User: My target is an Hpt domain from Bacillota, a type of domain that relays phosphoryl groups in bacterial signalling.

Target sequence: MNIQEFYDSIDESYENVSSRMMGNQKLVEKFVRKFLDDPTYEQIKEAVDKMDYDEILRTTHTMKGIASNLEFTHLQQKSAKAVDMIRAGQREEVLPVIGEIEKEYQKVIEQIQKLD

Starting minibinder, 80 residues: MSEEMEEYIERKLKEFKENPLETVEELAEESSEFVEFVDENLEKYREEFKAMYEYAERKTDGLSDKAISLLYILKVFLND

This is the structural model for those sequences.
């Protein structure tokens, strides 16, 4: 699967990320592959296991920024929702949103593993 | 990349030690140009990029969303 097919498979825009990366397809591929090794999602899970809401806020904010860089808009939106809920004092209500992050993250990771 | 943008980024790298947060946030506004600059100048400015990455990693709670994106840019290049 090439990088355009990858973005299609997760319902995201290759054109948008390509424009951000100066039309450099290899650069996009490098950034996407490095996401596979990024520890942020594991850090979110660890923070949730500890019920450490300051750390959940920090790590979901980090995921929001990474997803924005890669034009993973679904993952970005779910991460932003978690950030906003914690900042608004809706801590216990955030767990379903973390579940949404997990589903989108696993979808993205599964498709990255199919890149040529 | 324009010569003017390249000189701007080089000036910001020199200003980093005196104004780390402001520099990171300002460079984050030029993220596409910054990505190109890092790709072309990694070895020349490796120590400066490493210092910026280490700063941003320690200070993530004070960074904008764009500055966190810049942290990821540096992470990708420095760990290549």
């Amino acid at each position: 699967m090439n990088i355009q097919e990858f973005y299609d498979s997760i319902d995201e825009s290759y054109e948008n990320v390509s424009s951000r990366m100066m039309g450099n397809q290899k650069l996009v591929e490098k950034f996407v592959r490095k996401f596979l090794d990024d520890p942020t999602y594991e850090q979110i899970k660890e923070a949730v296991d500890k019920m450490d809401y300051d750390e959940i806020l920090r790590t979901t904010h980090t995921m929001k920024g990474i997803a924005s860089n890669l034009e993973f808009t679904h993952l970005q939106q779910k991460s932003a929702k978690a950030v906003d809920m914690i900042r608004a004092g809706q801590r216990e209500e955030v767990l379903p949103v973390i579940g949404e992050i997990e589903k989108e993250y696993q979808k993205v990771i599964e498709q990255i593993q199919k890149l040529d | 990349m324009s010569e003017e943008m390249e000189e701007y980024i080089e000036r910001k790298l020199k200003e980093f030690k005196e104004n780390p947060l402001e520099t990171v946030e300002e460079l984050a506004e030029e993220s596409s140009e910054f990505v190109e600059f890092v790709d072309e100048n990694l070895e020349k400015y490796r120590e400066e990029f490493k210092a910026m990455y280490e700063y941003a990693e320690r200070k993530t709670d004070g960074l904008s969303d764009k500055a966190i994106s810049l942290l990821y840019i540096l992470k990708v290049f420095l760990n290549d």

Where does the binder sit?

Reply: On a largely helical surface, where target M21, M22, L27, F31, I66 and L70 offer nonpolar contacts and K30, K34, D38 and K64 supply charges. The binder meets it with helices 3 and 4. All structures and binding effects here come from computation, not experiment. Each variant is built on and compared with the reference, the best design so far.

User: Binder T60, in helix 3, only grazes target R58 and H61. Is the T60D variant worth pursuing for binding?

Reply: Not for binding, which is predicted to stay about the same. D60 forms a salt bridge with target R58 and a hydrogen bond to T62, but the cost of taking water away from a carboxylate may cancel the benefit. The start remains the reference.

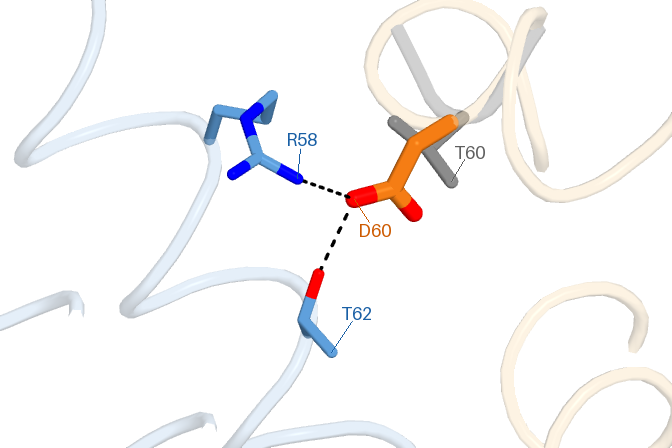
T60D beside target R58 and T62, with the old side chain gray, the new one orange and target residues blue. The close-ups each come from a single predicted structure, whose polar contacts are dashed; the discussion ignores those that don't recur across predictions.

User: Binder I68, in helix 4, rests against target H61, T62 and G65. Does I68Q strengthen or weaken the complex?

Reply: It is predicted to weaken it greatly, so I68 stays. No reliable pose emerges to show new contacts. A flexible, polar glutamine may be a poor substitute for isoleucine's compact packing in this design.

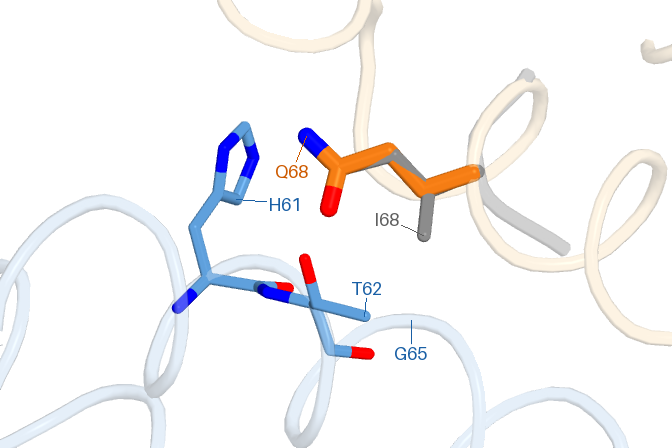
I68Q laid onto the earlier design's pose, with target H61, T62 and G65.

User: I'm thinking about V35W+L63N+V76Y. Binder V35 in helix 3 brushes target M21, M22 and L27, loop residue L63 brushes target H61, and V76 in helix 4 nestles against target K30, F31 and K34. Worth it?

Reply: Probably not; binding is predicted to fall sharply, and the binder cannot be placed with confidence. Two large aromatic rings replacing valines could crowd the interface, though this variant cannot single out one edit.

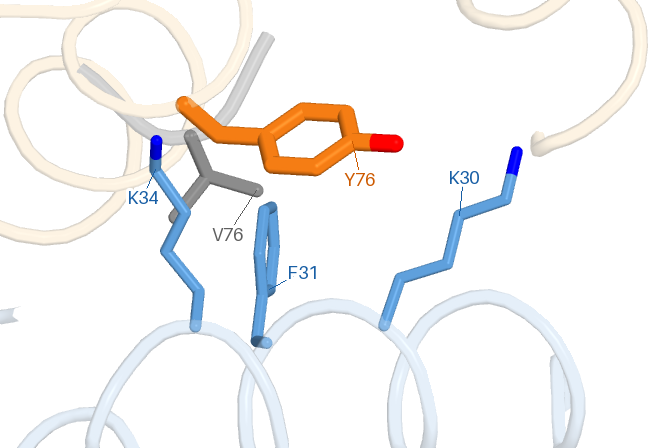
The V76Y edit with target K30, F31 and K34.

User: Binder D39, in helix 3, has no steady contact. In helix 4, S69 hydrogen-bonds to target N69, while Y72 bonds to the backbone of target F31 and F35 and lies against F31, I66, N69 and L70. Choose one label for D39A+S69T+Y72V: beneficial, detrimental, or neutral.

Reply: Detrimental, with a large predicted loss and no trustworthy pose. Valine has neither tyrosine's reach nor its hydroxyl, which makes Y72V a plausible cause, but the other edits may contribute.

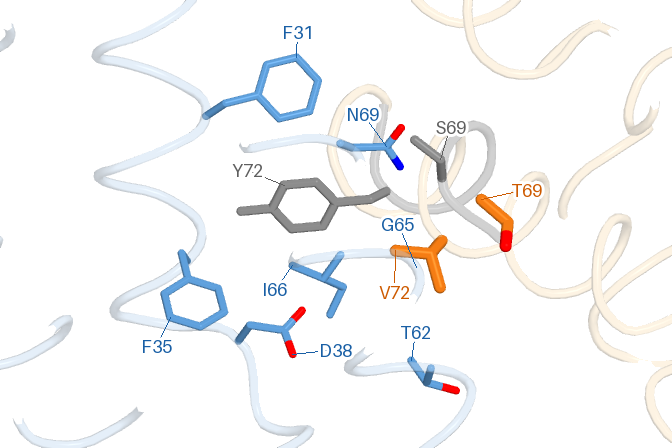
Y72V and S69T among target residues including F31, F35, I66 and N69.

User: Binder V76 sits against target K30, F31 and K34. Is V76M worth pursuing?

Reply: No, it is predicted to bind worse. The binder adopts a different pose, with M76 against target M21, F31, N69 and L70. The longer side chain may not fit the space that valine fills.

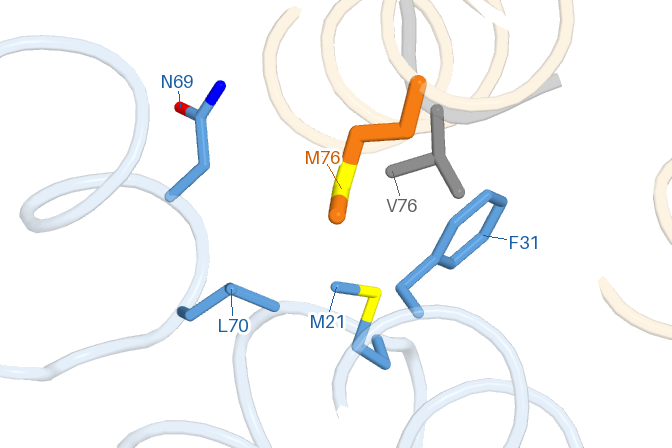
V76M with target M21, F31, N69 and L70, the old binder laid onto the new pose.

User: Binder E36, in helix 3, leans on target M22. Does E36S strengthen or weaken the complex?

Reply: Neither, according to the prediction. S36 hardly reaches target M22, but binder E33 now lies against that methionine and may compensate. The reference keeps E36.

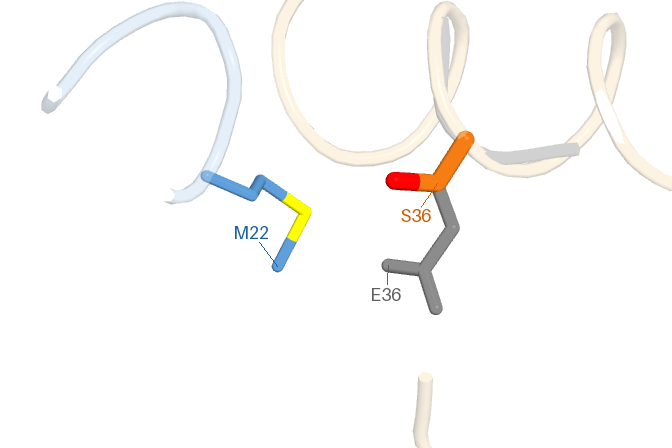
E36S beside target M22.

User: I'm considering A56Q+E57K+D61S, all in binder helix 3, where none of the three holds a steady target contact. Worth it?

Reply: Probably not; binding is expected to fall. The new residues make no steady contacts either, so the contacts don't explain the loss. The start is still the reference.

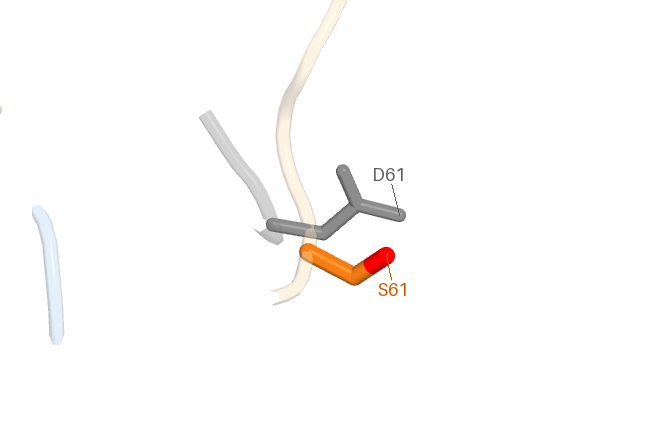
The D61S edit, with no target residue near enough to draw.

User: Back to binder E36 and its contact with target M22. Is E36M beneficial, detrimental, or neutral?

Reply: Beneficial in the prediction, and this variant becomes the reference. M36 also lies against target M22, and a nonpolar side chain probably suits that methionine better. Since serine brought no gain, removing the charge alone seems insufficient.

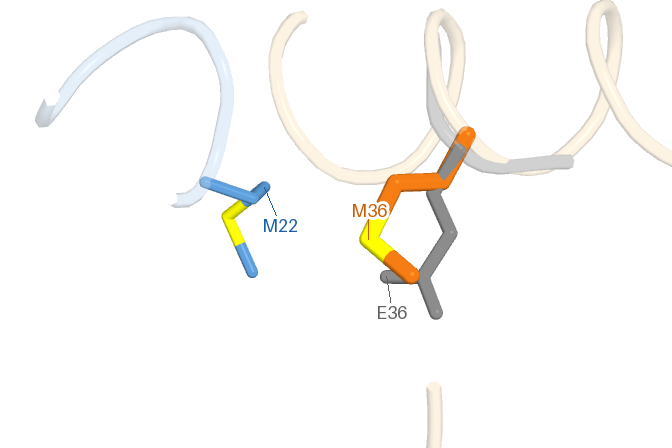
E36M beside target M22.

User: Binder D61, in helix 3, has no lasting contact with the target. Is D61L worth pursuing?

Reply: Yes, it is predicted to bind better, and it joins E36M in the reference. L61 settles against target L57 and R58. Leucine probably extends the interface by covering both the target's leucine and the nonpolar stem of its arginine.

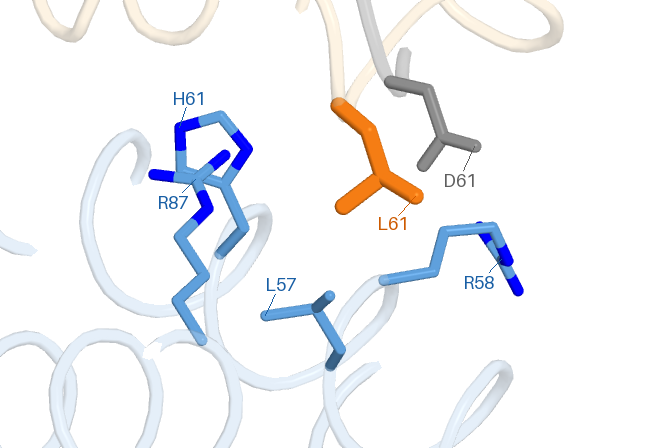
D61L with target L57, R58, H61 and R87.

User: Binder K75, in helix 4, forms a salt bridge with target D38. Does K75S strengthen or weaken the complex?

Reply: It is predicted to do neither, so K75 stays. S75 has no steady partner, and contacts shift elsewhere, including a new hydrogen bond from binder T60 to target T62. The salt bridge may be worth little, as is common where water competes for the charges.

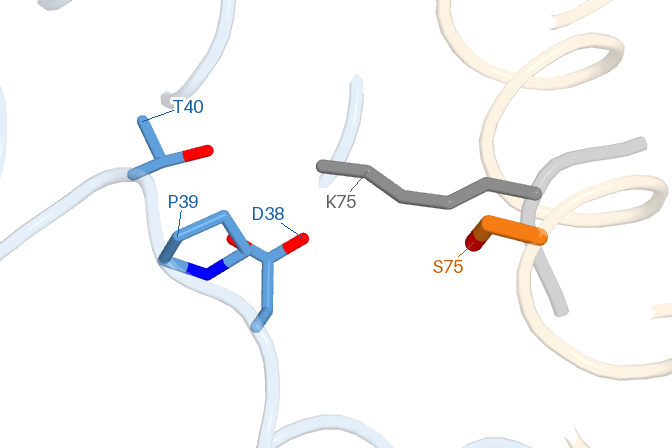
K75S with target D38, P39 and T40.

User: I'm thinking about S69G in binder helix 4, where the serine hydrogen-bonds to target N69. Worth it?

Reply: Probably, yes. A gain in binding is predicted, and S69G is carried forward. G69 only skims target G65 and N69, but binder V35 now meets target F31, L61 meets target H61, and D65 meets target G65. Binder Y72 loses its contact with target N69, and N79 its backbone bond to target K34. Glycine usually costs helix stability, but here removing the side chain may let the surfaces settle together.

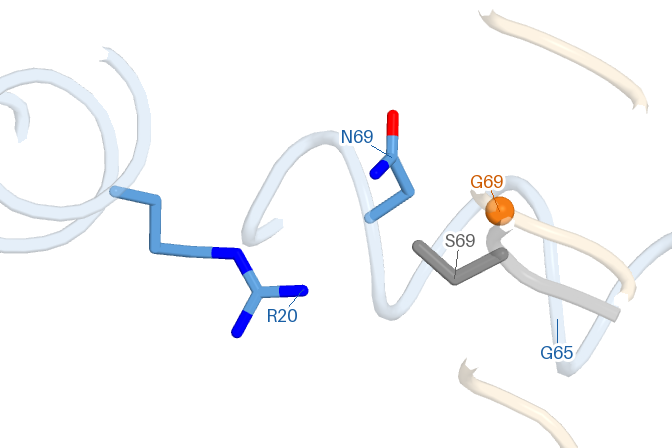
S69G with target R20, G65 and N69.

User: Binder V76 still contacts target K30, F31 and K34. Choose one label for V76Y alone: beneficial, detrimental, or neutral.

Reply: Detrimental, with a large predicted loss. Y76 touches target F31 and K34 and hydrogen-bonds to D38 and the K34 backbone. However, binder Y72 loses both its packing and its hydrogen bond with target F31. The added ring seems to disturb its neighbour, and together with V76M this suggests a size limit.

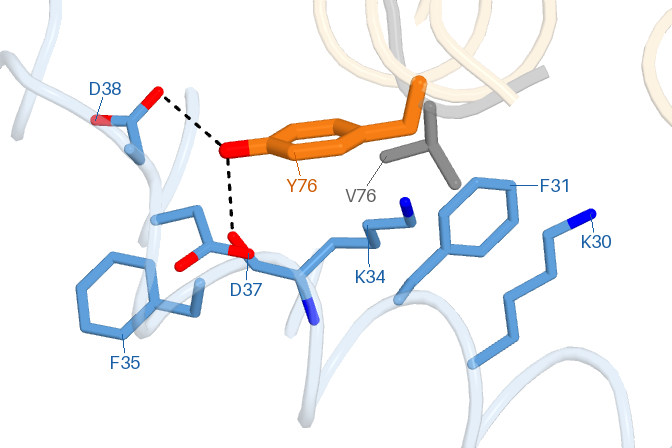
V76Y among target residues including K30, F31, K34 and D38.

User: Binder E33, in helix 3, makes only glancing contact with target M22. Is E33S worth pursuing?

Reply: Not for binding; the prediction is essentially unchanged, and the reference stands. S33 has no steady target contact, and there was probably little to lose.

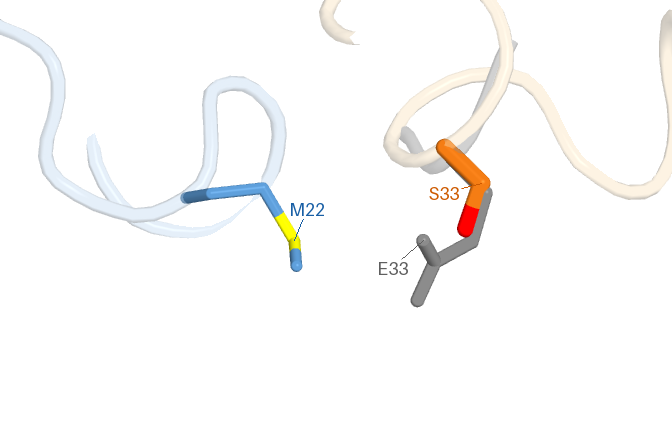
E33S beside target M22.

User: Binder S32, in helix 3, bonds to the backbone of target R20 and touches M22. In helix 4, I68 rests on target H61, T62 and G65, and I73 on target F31. Does S32E+I68N+I73N strengthen or weaken the complex?

Reply: Neither, as modelled, so these edits are not kept. E32 lies against target R20 and M22, N68 hydrogen-bonds to target H61, and N73 keeps the contact with target F31 while bonding to N69. New polar contacts may offset lost packing. The effects cannot be separated, but position 68 tolerates a polar residue in this combination.

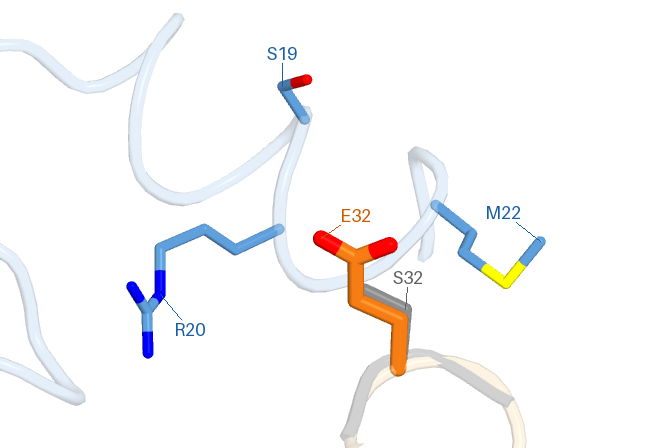
The S32E edit with target S19, R20 and M22.

User: I'm weighing E30V+D39N+L71R. Binder E30 in a loop and L71 in helix 4 have no steady contacts, while D39 just reaches target N24 and L27. Worth it?

Reply: Probably, yes. Binding is predicted to improve, and all three edits enter the reference. N39 rests against target L27, R71 hydrogen-bonds to target T62, and V30 has no steady partner. Binder T60 gains packing with target R58, while D65 loses it with target G65 and Y72 with target F31. A neutral amide may suit the leucine better, and arginine adds reach, but no single edit can take the credit.

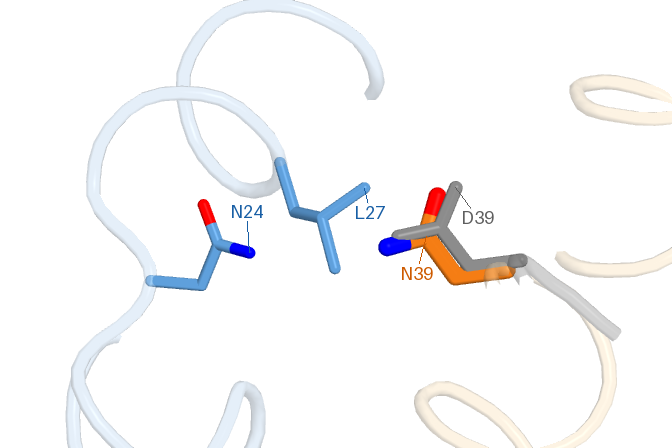
The D39N edit with target N24 and L27.

User: Binder S32 still bonds to the backbone of target R20 and touches M22. Which label fits S32P: beneficial, detrimental, or neutral?

Reply: Neutral by prediction, so serine stays. P32 gives up the hydrogen bond and sits against target R20 and M22, which may be a roughly even trade.

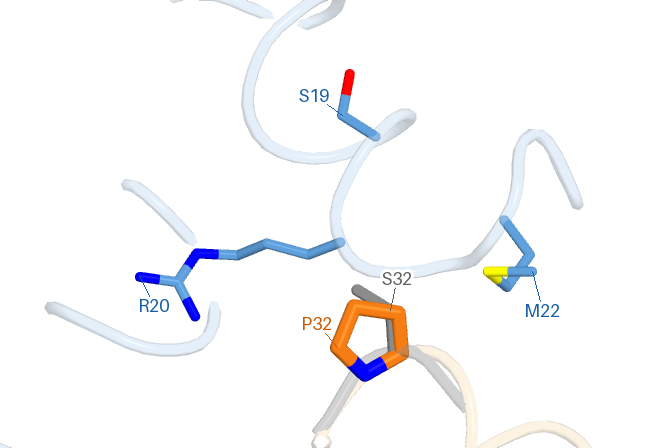
S32P with target S19, R20 and M22.

User: Binder G69 lies just within reach of target G65 and N69. Is G69H worth pursuing?

Reply: No, it is expected to bind worse. H69 presses against target G65, S68 and N69, hydrogen-bonding to S68 and the N69 backbone. Yet binder V35 loses target F31 and L61 loses target H61, both contacts that arrived with glycine. The ring probably props the surfaces apart despite its local bonds.

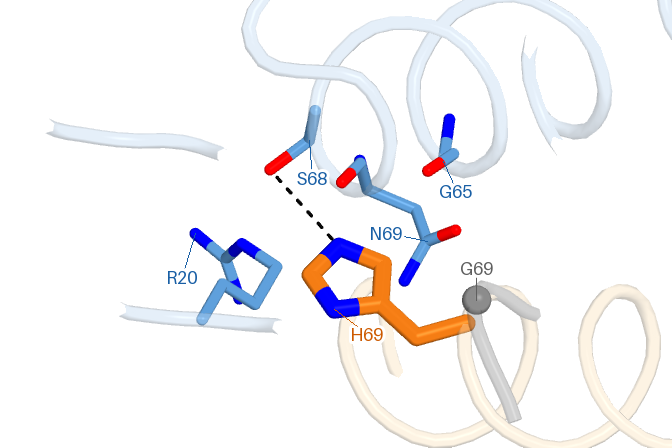
G69H with target R20, G65, S68 and N69.

User: Binder K75 pairs its charge with target D38. Does K75R strengthen or weaken the complex?

Reply: Neither is predicted, and lysine stays. R75 keeps the salt bridge and adds packing against target D38. With serine also neutral, this position appears tolerant.

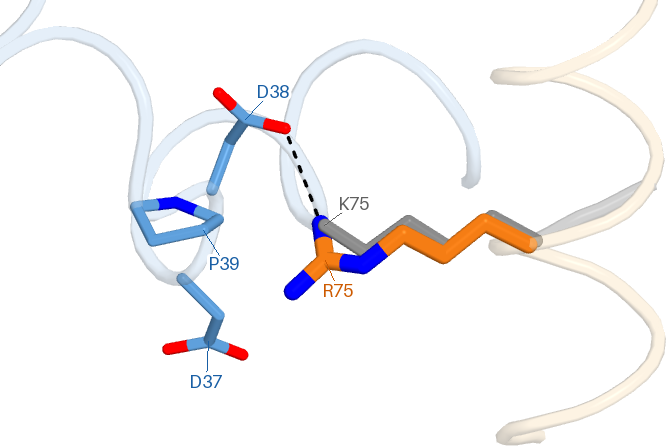
K75R with target D37, D38 and P39.

User: Which design is best overall?

Reply: The one carrying E30V+E36M+D39N+D61L+S69G+L71R. It is predicted to bind far better than the start, and its interface is modelled with confidence.

Final sequence: MSEEMEEYIERKLKEFKENPLETVEELAEVSSEFVMFVNENLEKYREEFKAMYEYAERKTLGLSDKAIGLRYILKVFLND

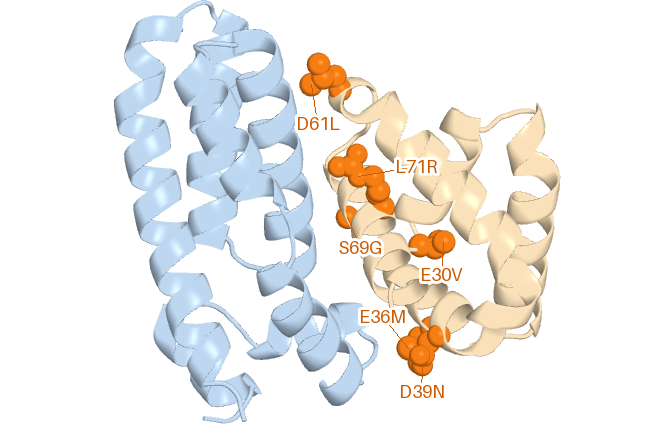
The whole final complex, with the target pale blue, the binder pale orange and side chains that differ from the start as orange spheres.

User: What does this target want from a binder?

Reply: The predictions favor a closely fitted nonpolar centre. Binder V35, I73, V76 and F77 gather around target F31, while Y72 lies against target I66 and L70 and bonds to the backbone of F31 and F35. Binder I68 covers target H61, T62 and G65. Around that centre, the clearest preferences are methionine at binder position 36 against target M22, leucine at 61 against target L57 and R58, and glycine at 69, facing target G65 and N69. Binder V30, N39 and R71 are supported only as a group.

Binder D65 and D80 form salt bridges with target K64 and K30, respectively, though no variant tests their value. The edits at binder positions 32, 33, 60 and 75 leave predicted binding about level, so an extra polar contact is no guarantee of a gain.

The predictions argue against methionine or tyrosine at 76, histidine at 69 and glutamine at 68. Replacing Y72 also looks risky, although that evidence comes from combined edits. Above all, they disfavor bulk that gains local contacts at the expense of the surrounding fit.